Student: The target is the bacterial large ribosomal subunit protein uL23: MKDPRTIILKPVISEKAMMLKEKNNQVTFWVAPDANKIEIKKAVETLFDVKVEKVQTIRVKGKPKRMGRFEGRRPLRKKAIVRLAPGHNIEIFEAV

The starting nanobody is: QVQLQESGGGLVQPGGSLRLSCAASGFTFSNYVMSWVRQAPGEGREWVSDIAGRTGSTFYADSVKGRFTIARDNVKNTLYLLMDSLKSDDTAVYYCARLSKRITPDFDYFDHWGQGTQVTVSS

In silico complex, binder last:
Amino acid sequence: MKDPRTIILKPVISEKAMMLKEKNNQVTFWVAPDANKIEIKKAVETLFDVKVEKVQTIRVKGKPKRMGRFEGRRPLRKKAIVRLAPGHNIEIFEAV
Amino acid sequence: QVQLQESGGGLVQPGGSLRLSCAASGFTFSNYVMSWVRQAPGEGREWVSDIAGRTGSTFYADSVKGRFTIARDNVKNTLYLLMDSLKSDDTAVYYCARLSKRITPDFDYFDHWGQGTQVTVSS
């Protein structure tokens, strides 16, 4: 498999993401756009030494942008919402 | 102080085998995910394998899967890489590395590295 560190890119830190973590033990990450749920589950379990119950993915289209007469989009992005097994946790910090 | 010290590198013929060791000290070894990373001459660092401390989960890069085995001994605080069916492409400095537990938006995955041990596969 690919390097798990190229699959799990960085944590999503938002009020919604923090509520999902508090209420549902769900941690949200930006992930490689071509990663599937099986790869994401394996990557999280190895990188953070946890058991994962479920992975949900959300494809996020880049915002439309216009440069004169041309129209395009920023690159496609993907979020993963990862539910951890009971007794497992990943500590997310907003700053170093 | 966290210390990681690799050993077991050397010169080997293609098809041969080696076992690398990494002695860990200064931290609770069993609590950390440990990794092997290699760097060939003139190239960037390439991830080889991970092993989790609590769950025992292992992952391998495609280039080494089926030939290399990562293992750990949490009593002796030692990480291992068993390398079989070695090829010239496996020639590199092999590093033991510890994964950070501190996850921030700008975190580095590896927070400590060993000095490396040279593996040379000579045809």
């Amino acid at each position: 498999m690919k390097d798990p560190r190229t699959i799990i890119l960085k944590p999503v830190i938002s009020e919604k993401a923090m509520m999902l973590k508090e209420k549902n033990n769900q941690v949200t990450f930006w992930v490689a756009p071509d990663a599937n749920k099986i790869e994401i589950k394996k990557a999280v379990e190895t990188l953070f030494d946890v058991k994962v119950e479920k992975v949900q993915t959300i494809r996020v289209k880049g915002k439309p942008k216009r440069m004169g007469r041309f129209e395009g989009r920023r690159p496609l992005r993907k979020k993963a919402i990862v539910r951890l097994a009971p007794g497992h946790n990943i500590e997310i910090f907003e700053a170093v | 102080q966290v210390q990681l010290q690799e050993s077991g590198g050397g010169l080997v013929q293609p098809g041969g085998s080696l076992r690398l060791s990494c002695a860990a000290s200064g931290f609770t070894f069993s609590n950390y995910v440990m990794s092997w990373v290699r760097q060939a001459p003139g190239e960037g660092r390439e991830w080889v394998s991970d092993i989790a401390g609590r769950t025992g989960s292992t992952f391998y890069a495609d280039s080494v899967k089926g030939r290399f085995t990562i293992a750990r001994d949490n009593v002796k605080n030692t990480l291992y890489l068993l390398m079989d069916s070695l090829k010239s492409d496996d020639t590199a400095v092999y590093y033991c590395a510890r994964l950070s537990k501190r996850i921030t938006p700008d975190f580095d995955y590896f927070d400590h590295w060993g000095q490396g041990t040279q593996v040379t596969v000579s045809s």

Tutor: Every structure and outcome here reflects a computed view of the interface, not a laboratory measurement.

Student: Numbering sequentially along each chain, the first variant changes the nanobody's aspartate 50 to tyrosine, alanine 52 to leucine and arginine 54 to histidine. How would you characterise the effect?

Tutor: Very unfavourable: predicted binding suffers greatly, and no reliable pose emerges. In the starting design, our baseline, CDR2 residue Asp50 forms a salt bridge with target Arg5, while Ala52 and Arg54 lie against target Asp49. Removing the charge and adding bulk may spoil that fit.

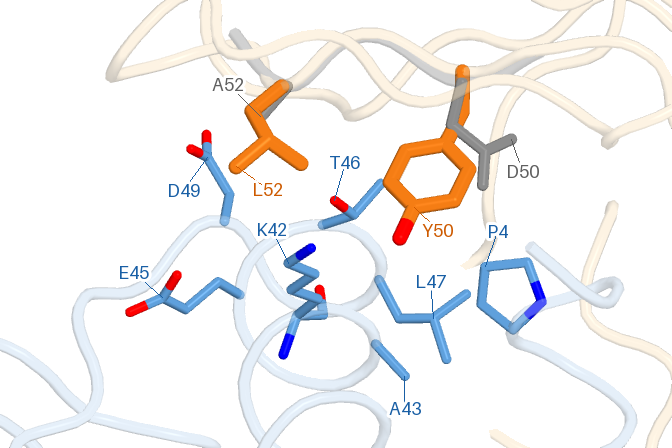
Aspartate 50 to tyrosine and alanine 52 to leucine, overlaid on the baseline pose near target Thr46 and Asp49, with old side chains gray, new ones orange and target residues blue. Throughout, dashed lines are the polar contacts of just the one model drawn; only those that persist from model to model count as bonds in the text.

Student: True or false: arginine 54 to tyrosine, arginine 102 to tryptophan and proline 105 to lysine together change binding very little.

Tutor: False; modelled binding deteriorates. Tyr54 keeps the backbone hydrogen bond to target Asp49 and reaches target His88. In CDR3, Trp102 still touches target Phe93 but lacks arginine's bond to the target's Ala95 backbone, and Lys105 gives up proline's contacts with target Ile13 and Glu94. The CDR3 losses may outweigh the gain.

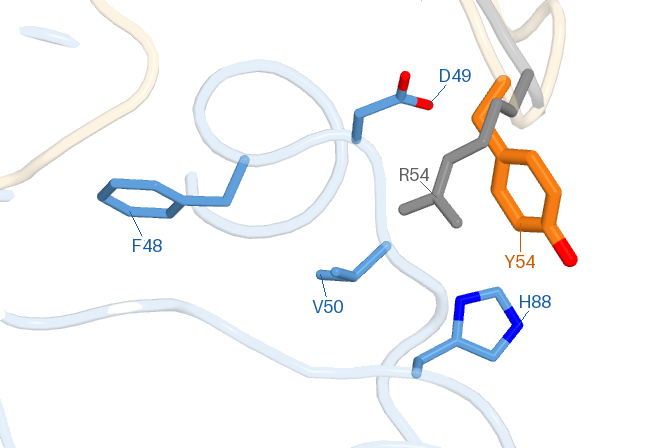
Arginine 54 to tyrosine, beside target Asp49 and His88.

Student: Is threonine 104 to valine, with tyrosine 109 to leucine, deleterious?

Tutor: Yes, severely so in the prediction, which yields no trustworthy pose. Baseline Thr104 rests on target Phe93 and Ala95, while Tyr109 meets target Arg5 and Leu47 and hydrogen-bonds to the target's Ile8 backbone. Both mutations remove a hydroxyl, and leucine also lacks the flat ring, but neither can be blamed alone.

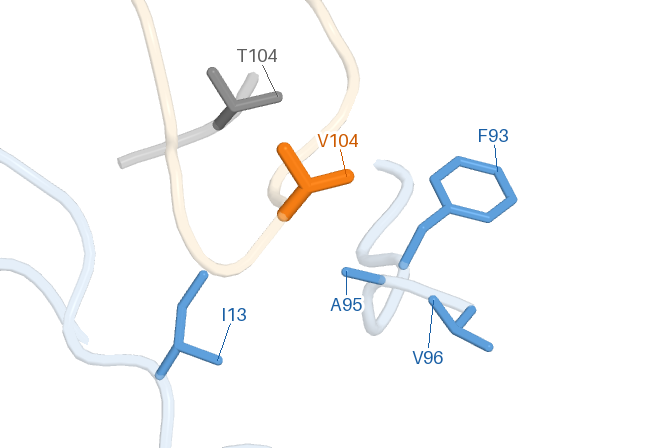
Threonine 104 to valine, near target Phe93 and Ala95.

Student: What is the effect of serine 35 to glycine, leucine 99 to alanine and isoleucine 103 to glutamine?

Tutor: Strongly unfavourable: computed binding falls sharply, leaving the pose uncertain. In the baseline, CDR1 residue Ser35 hydrogen-bonds to target Arg5, Leu99 touches target Arg5 and Leu47, and Ile103 sits among target Pro11, Phe48 and Ile92. The smaller residues probably leave gaps, and glutamine would bring a polar amide to an oily patch.

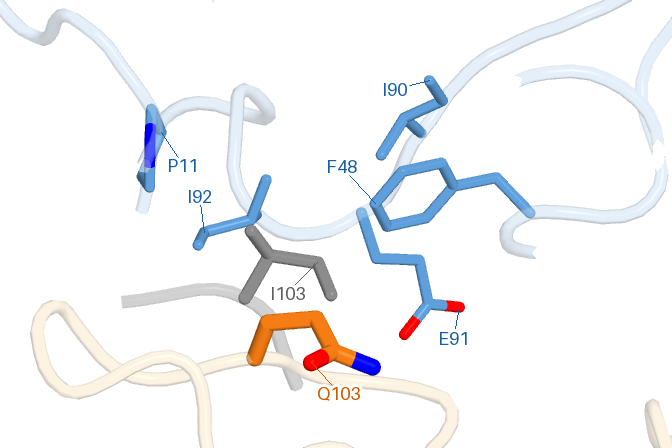
Isoleucine 103 to glutamine, among target Pro11, Phe48 and Ile92.

Student: True or false: arginine 102 to glutamate makes little difference against the baseline.

Tutor: False; predicted binding weakens. Glu102 still touches target Phe93, but the hydrogen bond to the target's Ala95 backbone disappears, and binder Thr104 loses its contact with that phenylalanine. A negative charge may be unwelcome on a stretch of target that already carries Glu91 and Glu94.

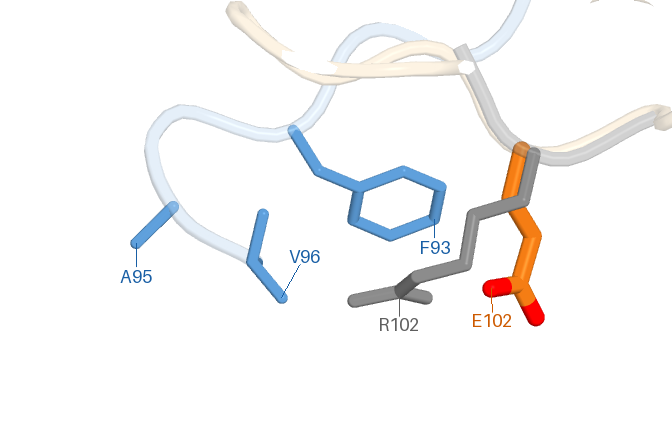
Arginine 102 to glutamate, with target Phe93, Ala95 and Val96.

Student: Is it harmful to change serine 35 to tyrosine, leucine 99 to tyrosine and phenylalanine 110 to glutamate?

Tutor: Yes, binding is expected to be far poorer, and the complex cannot be placed with confidence. All three original residues contact target Arg5. Glutamate could in principle pair with arginine, but it removes an aromatic surface, and the tyrosines may overcrowd the site.

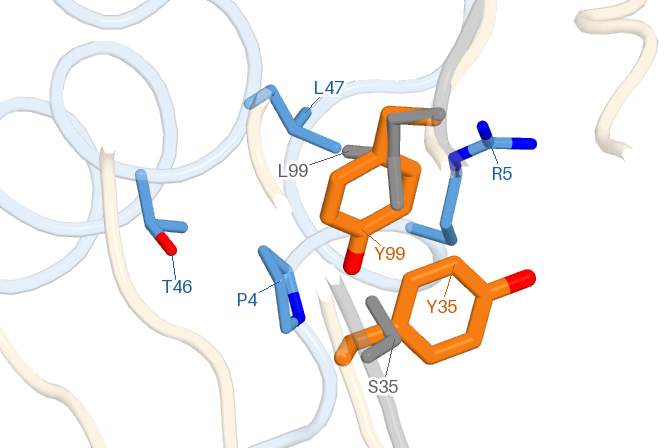
Leucine 99 to tyrosine and serine 35 to tyrosine, around target Arg5 and Leu47.

Student: Characterise serine 35 to aspartate, isoleucine 103 to proline and proline 105 to aspartate.

Tutor: Highly unfavourable: modelled binding suffers badly, with no dependable pose to inspect. Baseline Ile103 pairs its backbone with that of target Phe93, and proline, rigid and lacking an amide hydrogen, could disrupt this. Asp105 would put a charge where proline meets target Ile13 and Glu94. Any attraction between Asp35 and target Arg5 fails to rescue the combination.

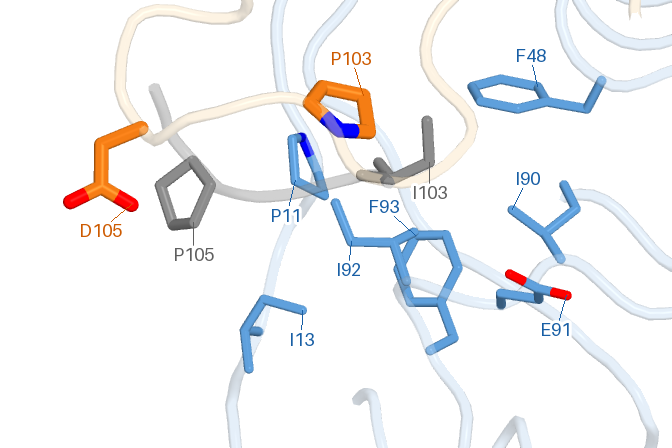
Isoleucine 103 to proline and proline 105 to aspartate, near target Ile13, Phe48 and Phe93.

Student: True or false: phenylalanine 107 to tryptophan leaves binding much as it is.

Tutor: False; predicted binding improves, and this becomes the baseline. Phe107 in CDR3 touches target Pro11, whereas Trp107 lies against target Phe48. Nearby, binder Tyr109 loses contact with target Leu47 but gains hydrogen bonds to the target backbone at Arg5 and Leu9. The larger ring may fill this hydrophobic surface better and help seat the tyrosine.

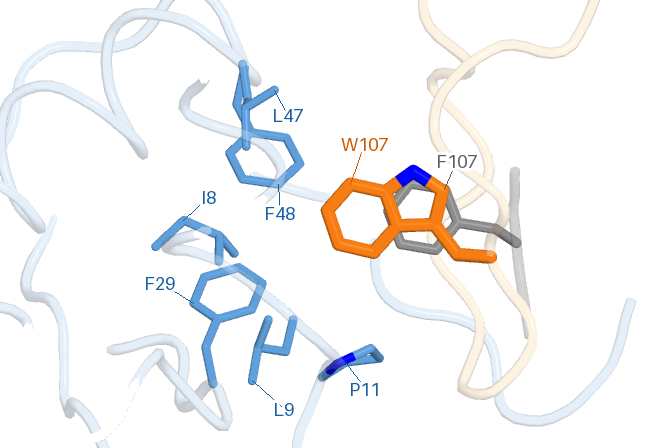
Phenylalanine 107 to tryptophan, beside target Pro11 and Phe48.

Student: Is arginine 102 to isoleucine, with isoleucine 103 to leucine, deleterious?

Tutor: No; the pair is predicted to be advantageous, and both join the baseline. Ile102 gives up arginine's bonds to the target backbone at Ala95 and Val96, and rests on target Glu91 and Phe93. Leu103 keeps isoleucine's partners, reaches target Phe29 and Ile90, and adds backbone pairing with target Glu91. That fuller fit may offset losses elsewhere, including a hydrogen bond from binder Thr55 to target Asp49, though the credit cannot be divided.

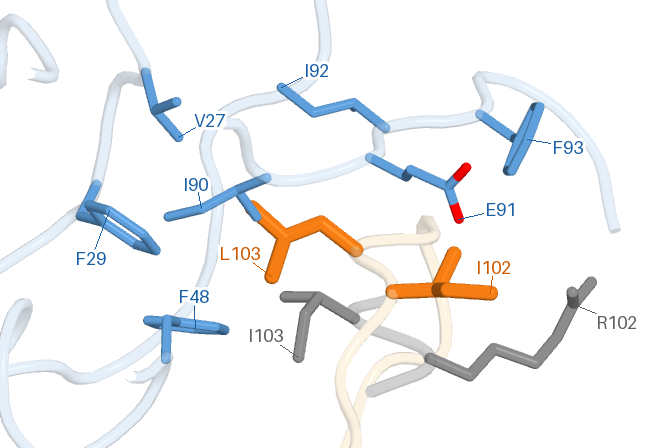
Isoleucine 103 to leucine and arginine 102 to isoleucine, with target Phe29, Ile90, Glu91 and Phe93.

Student: How does leucine 99 to tyrosine affect binding on its own?

Tutor: Unfavourably: computed binding suffers. Either side chain touches target Leu47, but with tyrosine the salt bridge between binder Asp50 and target Arg5 is lost. The bigger ring seems to disturb a neighbouring interaction while gaining no partner of its own.

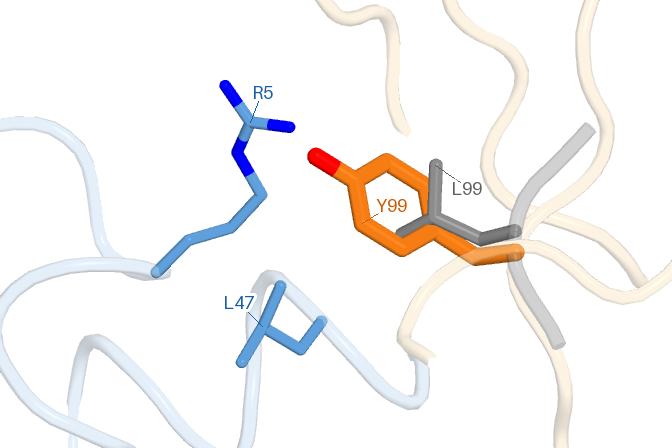
Leucine 99 to tyrosine, near target Arg5 and Leu47.

Student: True or false: proline 105 to leucine plus tryptophan 107 to isoleucine hardly alters binding.

Tutor: False; modelled binding deteriorates greatly. Leu105 retains target Ile13 but loses Glu94, and Ile107 retains target Lys10 and Pro11 but loses Phe48. Binder Leu103 and Tyr109 also lose bonds to the target backbone, at Glu91 and Arg5 respectively. Although binder Thr55 regains hydrogen bonding to target Asp49, CDR3 plausibly sits less well without both the rigid proline and the broad ring.

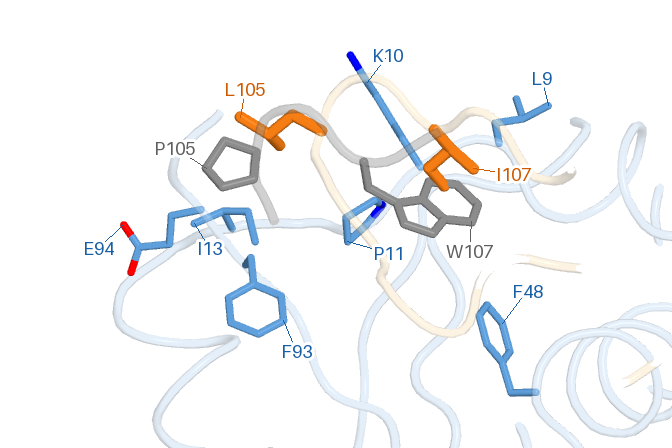
Proline 105 to leucine and tryptophan 107 to isoleucine, near target Pro11, Ile13 and Phe48.

Student: Does threonine 104 to aspartate, with phenylalanine 110 to isoleucine, damage binding?

Tutor: Yes, the predicted damage is large. Position 104 only grazes the target before and after, while Ile110 scarcely reaches target Arg5, which phenylalanine lies against. Binder Tyr109 loses its bond to that arginine's backbone and its packing against target Ile8, and binder Pro105 parts from target Glu94. Poorer support around the arginine, or repulsion between aspartate and the target's nearby glutamates, could be responsible.

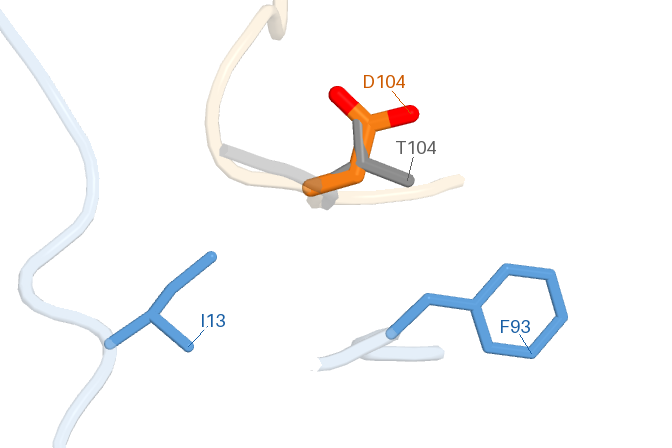
Threonine 104 to aspartate, with target Ile13 and Phe93.

Student: Characterise the effect of arginine 54 to isoleucine, phenylalanine 59 to glutamine and leucine 103 back to isoleucine.

Tutor: Favourable: predicted binding improves, making this the baseline. Arg54 only brushes target Asp49 in the preceding baseline, whereas Ile54 packs against it and bonds to it through the backbone. Binder Thr55 gains a similar bond, and binder Ser35 regains its bond to target Arg5. Gln59 keeps phenylalanine's contacts with target Met1 and Thr46, while Ile103 surrenders leucine's extra contacts. A better seated CDR2 may explain the gain, but no mutation is isolated here.

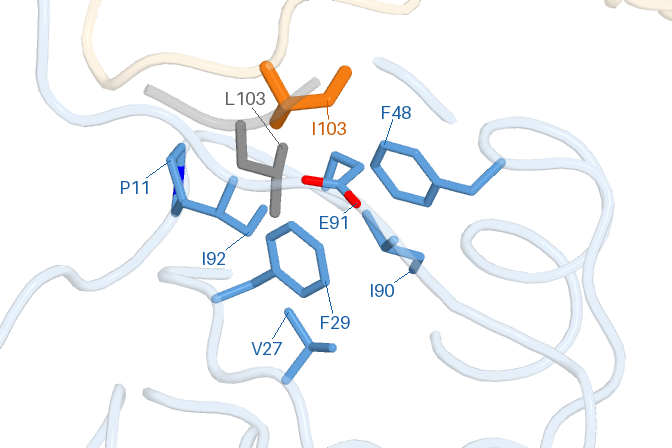
Leucine 103 to isoleucine, among target Pro11, Phe29, Phe48 and Ile92.

Student: True or false: glycine 53 to threonine and glutamine 59 to tyrosine change binding very little.

Tutor: False; binding is expected to decline. Thr53 preserves the backbone bond to target Asp49, and Tyr59 adds contact with target Lys42. At target Thr46, binder Asp50 switches from packing to hydrogen bonding, and binder Ser57 loses its hydrogen bond. These exchanges do not clearly explain the decline.

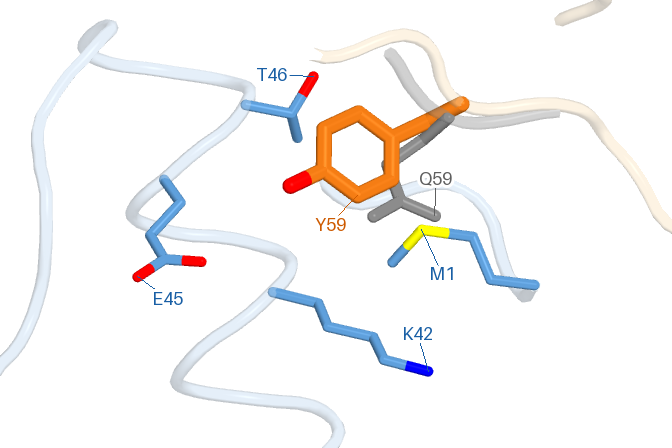
Glutamine 59 to tyrosine, near target Met1, Lys42 and Thr46.

Student: Is threonine 104 to isoleucine, with proline 105 to tyrosine, deleterious?

Tutor: Yes, computed binding is weaker. Ile104 touches target Phe93 as threonine does, while Tyr105 trades proline's packing against target Ile13 for a hydrogen bond to target Lys10. That bond may not repay the lost hydrophobic contact and loop rigidity, although isoleucine could also contribute.

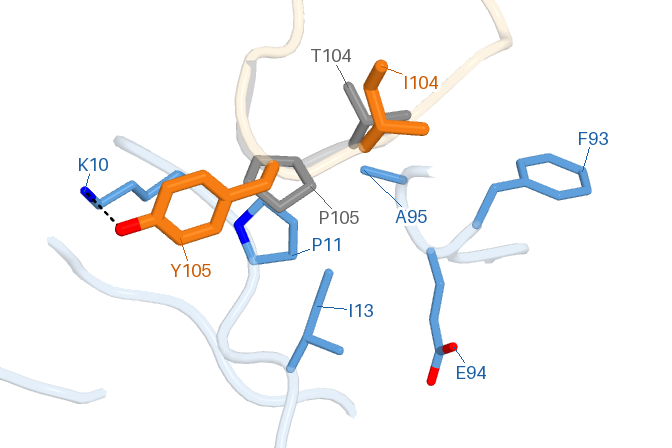
Proline 105 to tyrosine and threonine 104 to isoleucine, with target Lys10, Ile13 and Phe93.

Student: What effect does isoleucine 102 to histidine have?

Tutor: Neutral: predicted binding is essentially unaltered, and the baseline keeps isoleucine. Both side chains lie against target Phe93, suggesting that either a branched hydrocarbon or a small ring can supply this contact.

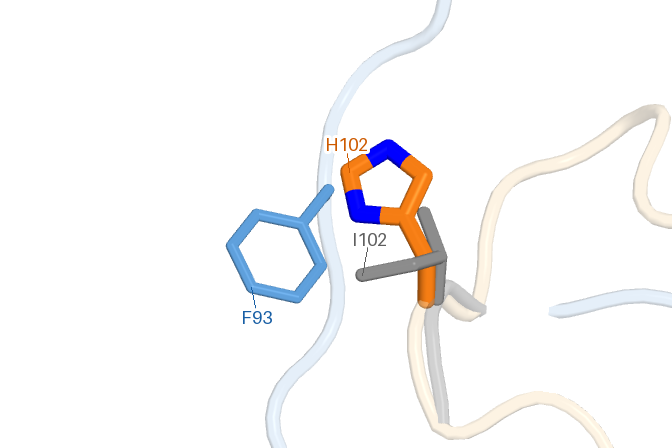
Isoleucine 102 to histidine, beside target Phe93.

Student: Which design comes out best overall?

Tutor: The one carrying arginine 54 to isoleucine, phenylalanine 59 to glutamine, arginine 102 to isoleucine and phenylalanine 107 to tryptophan. Its interface is confidently modelled, and its predicted binding is far better than the starting design's.

Its sequence is: QVQLQESGGGLVQPGGSLRLSCAASGFTFSNYVMSWVRQAPGEGREWVSDIAGITGSTQYADSVKGRFTIARDNVKNTLYLLMDSLKSDDTAVYYCARLSKIITPDWDYFDHWGQGTQVTVSS

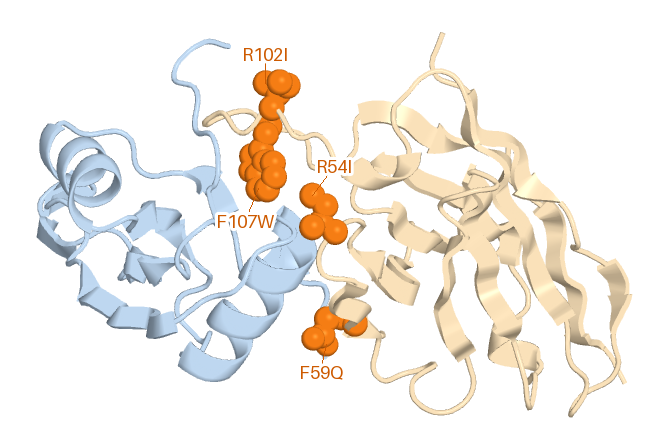
The whole final complex, with the target pale blue, the binder pale orange and side chains that differ from the start as orange spheres.

Student: So what does this target want from a binder?

Tutor: The predictions favour hydrophobic CDR3 side chains against the target's Pro11, Phe48 and Ile92 patch: isoleucine or leucine at 103, its backbone paired with target Phe93, and tryptophan at 107, the only gain traced to a single mutation. Binder position 102 accepts isoleucine or histidine, and Pro105 covers target Ile13.

Around target Arg5, they favour keeping the binder's acidic Asp50, small polar Ser35 and aromatic Tyr109 and Phe110, with the tyrosine bonding to the target backbone. Binder residues 53 to 55 hold target Asp49 largely through their backbone, while framework Trp47, Tyr60 and Asp62, never varied, meet the target's N-terminus.

The predictions argue directly against glutamate at binder position 102 and tyrosine at 99. They also disfavour crowding target Arg5, putting glutamine or proline at binder position 103, replacing Pro105 and removing the rings at 107, 109 or 110, although those warnings rest on combined mutations.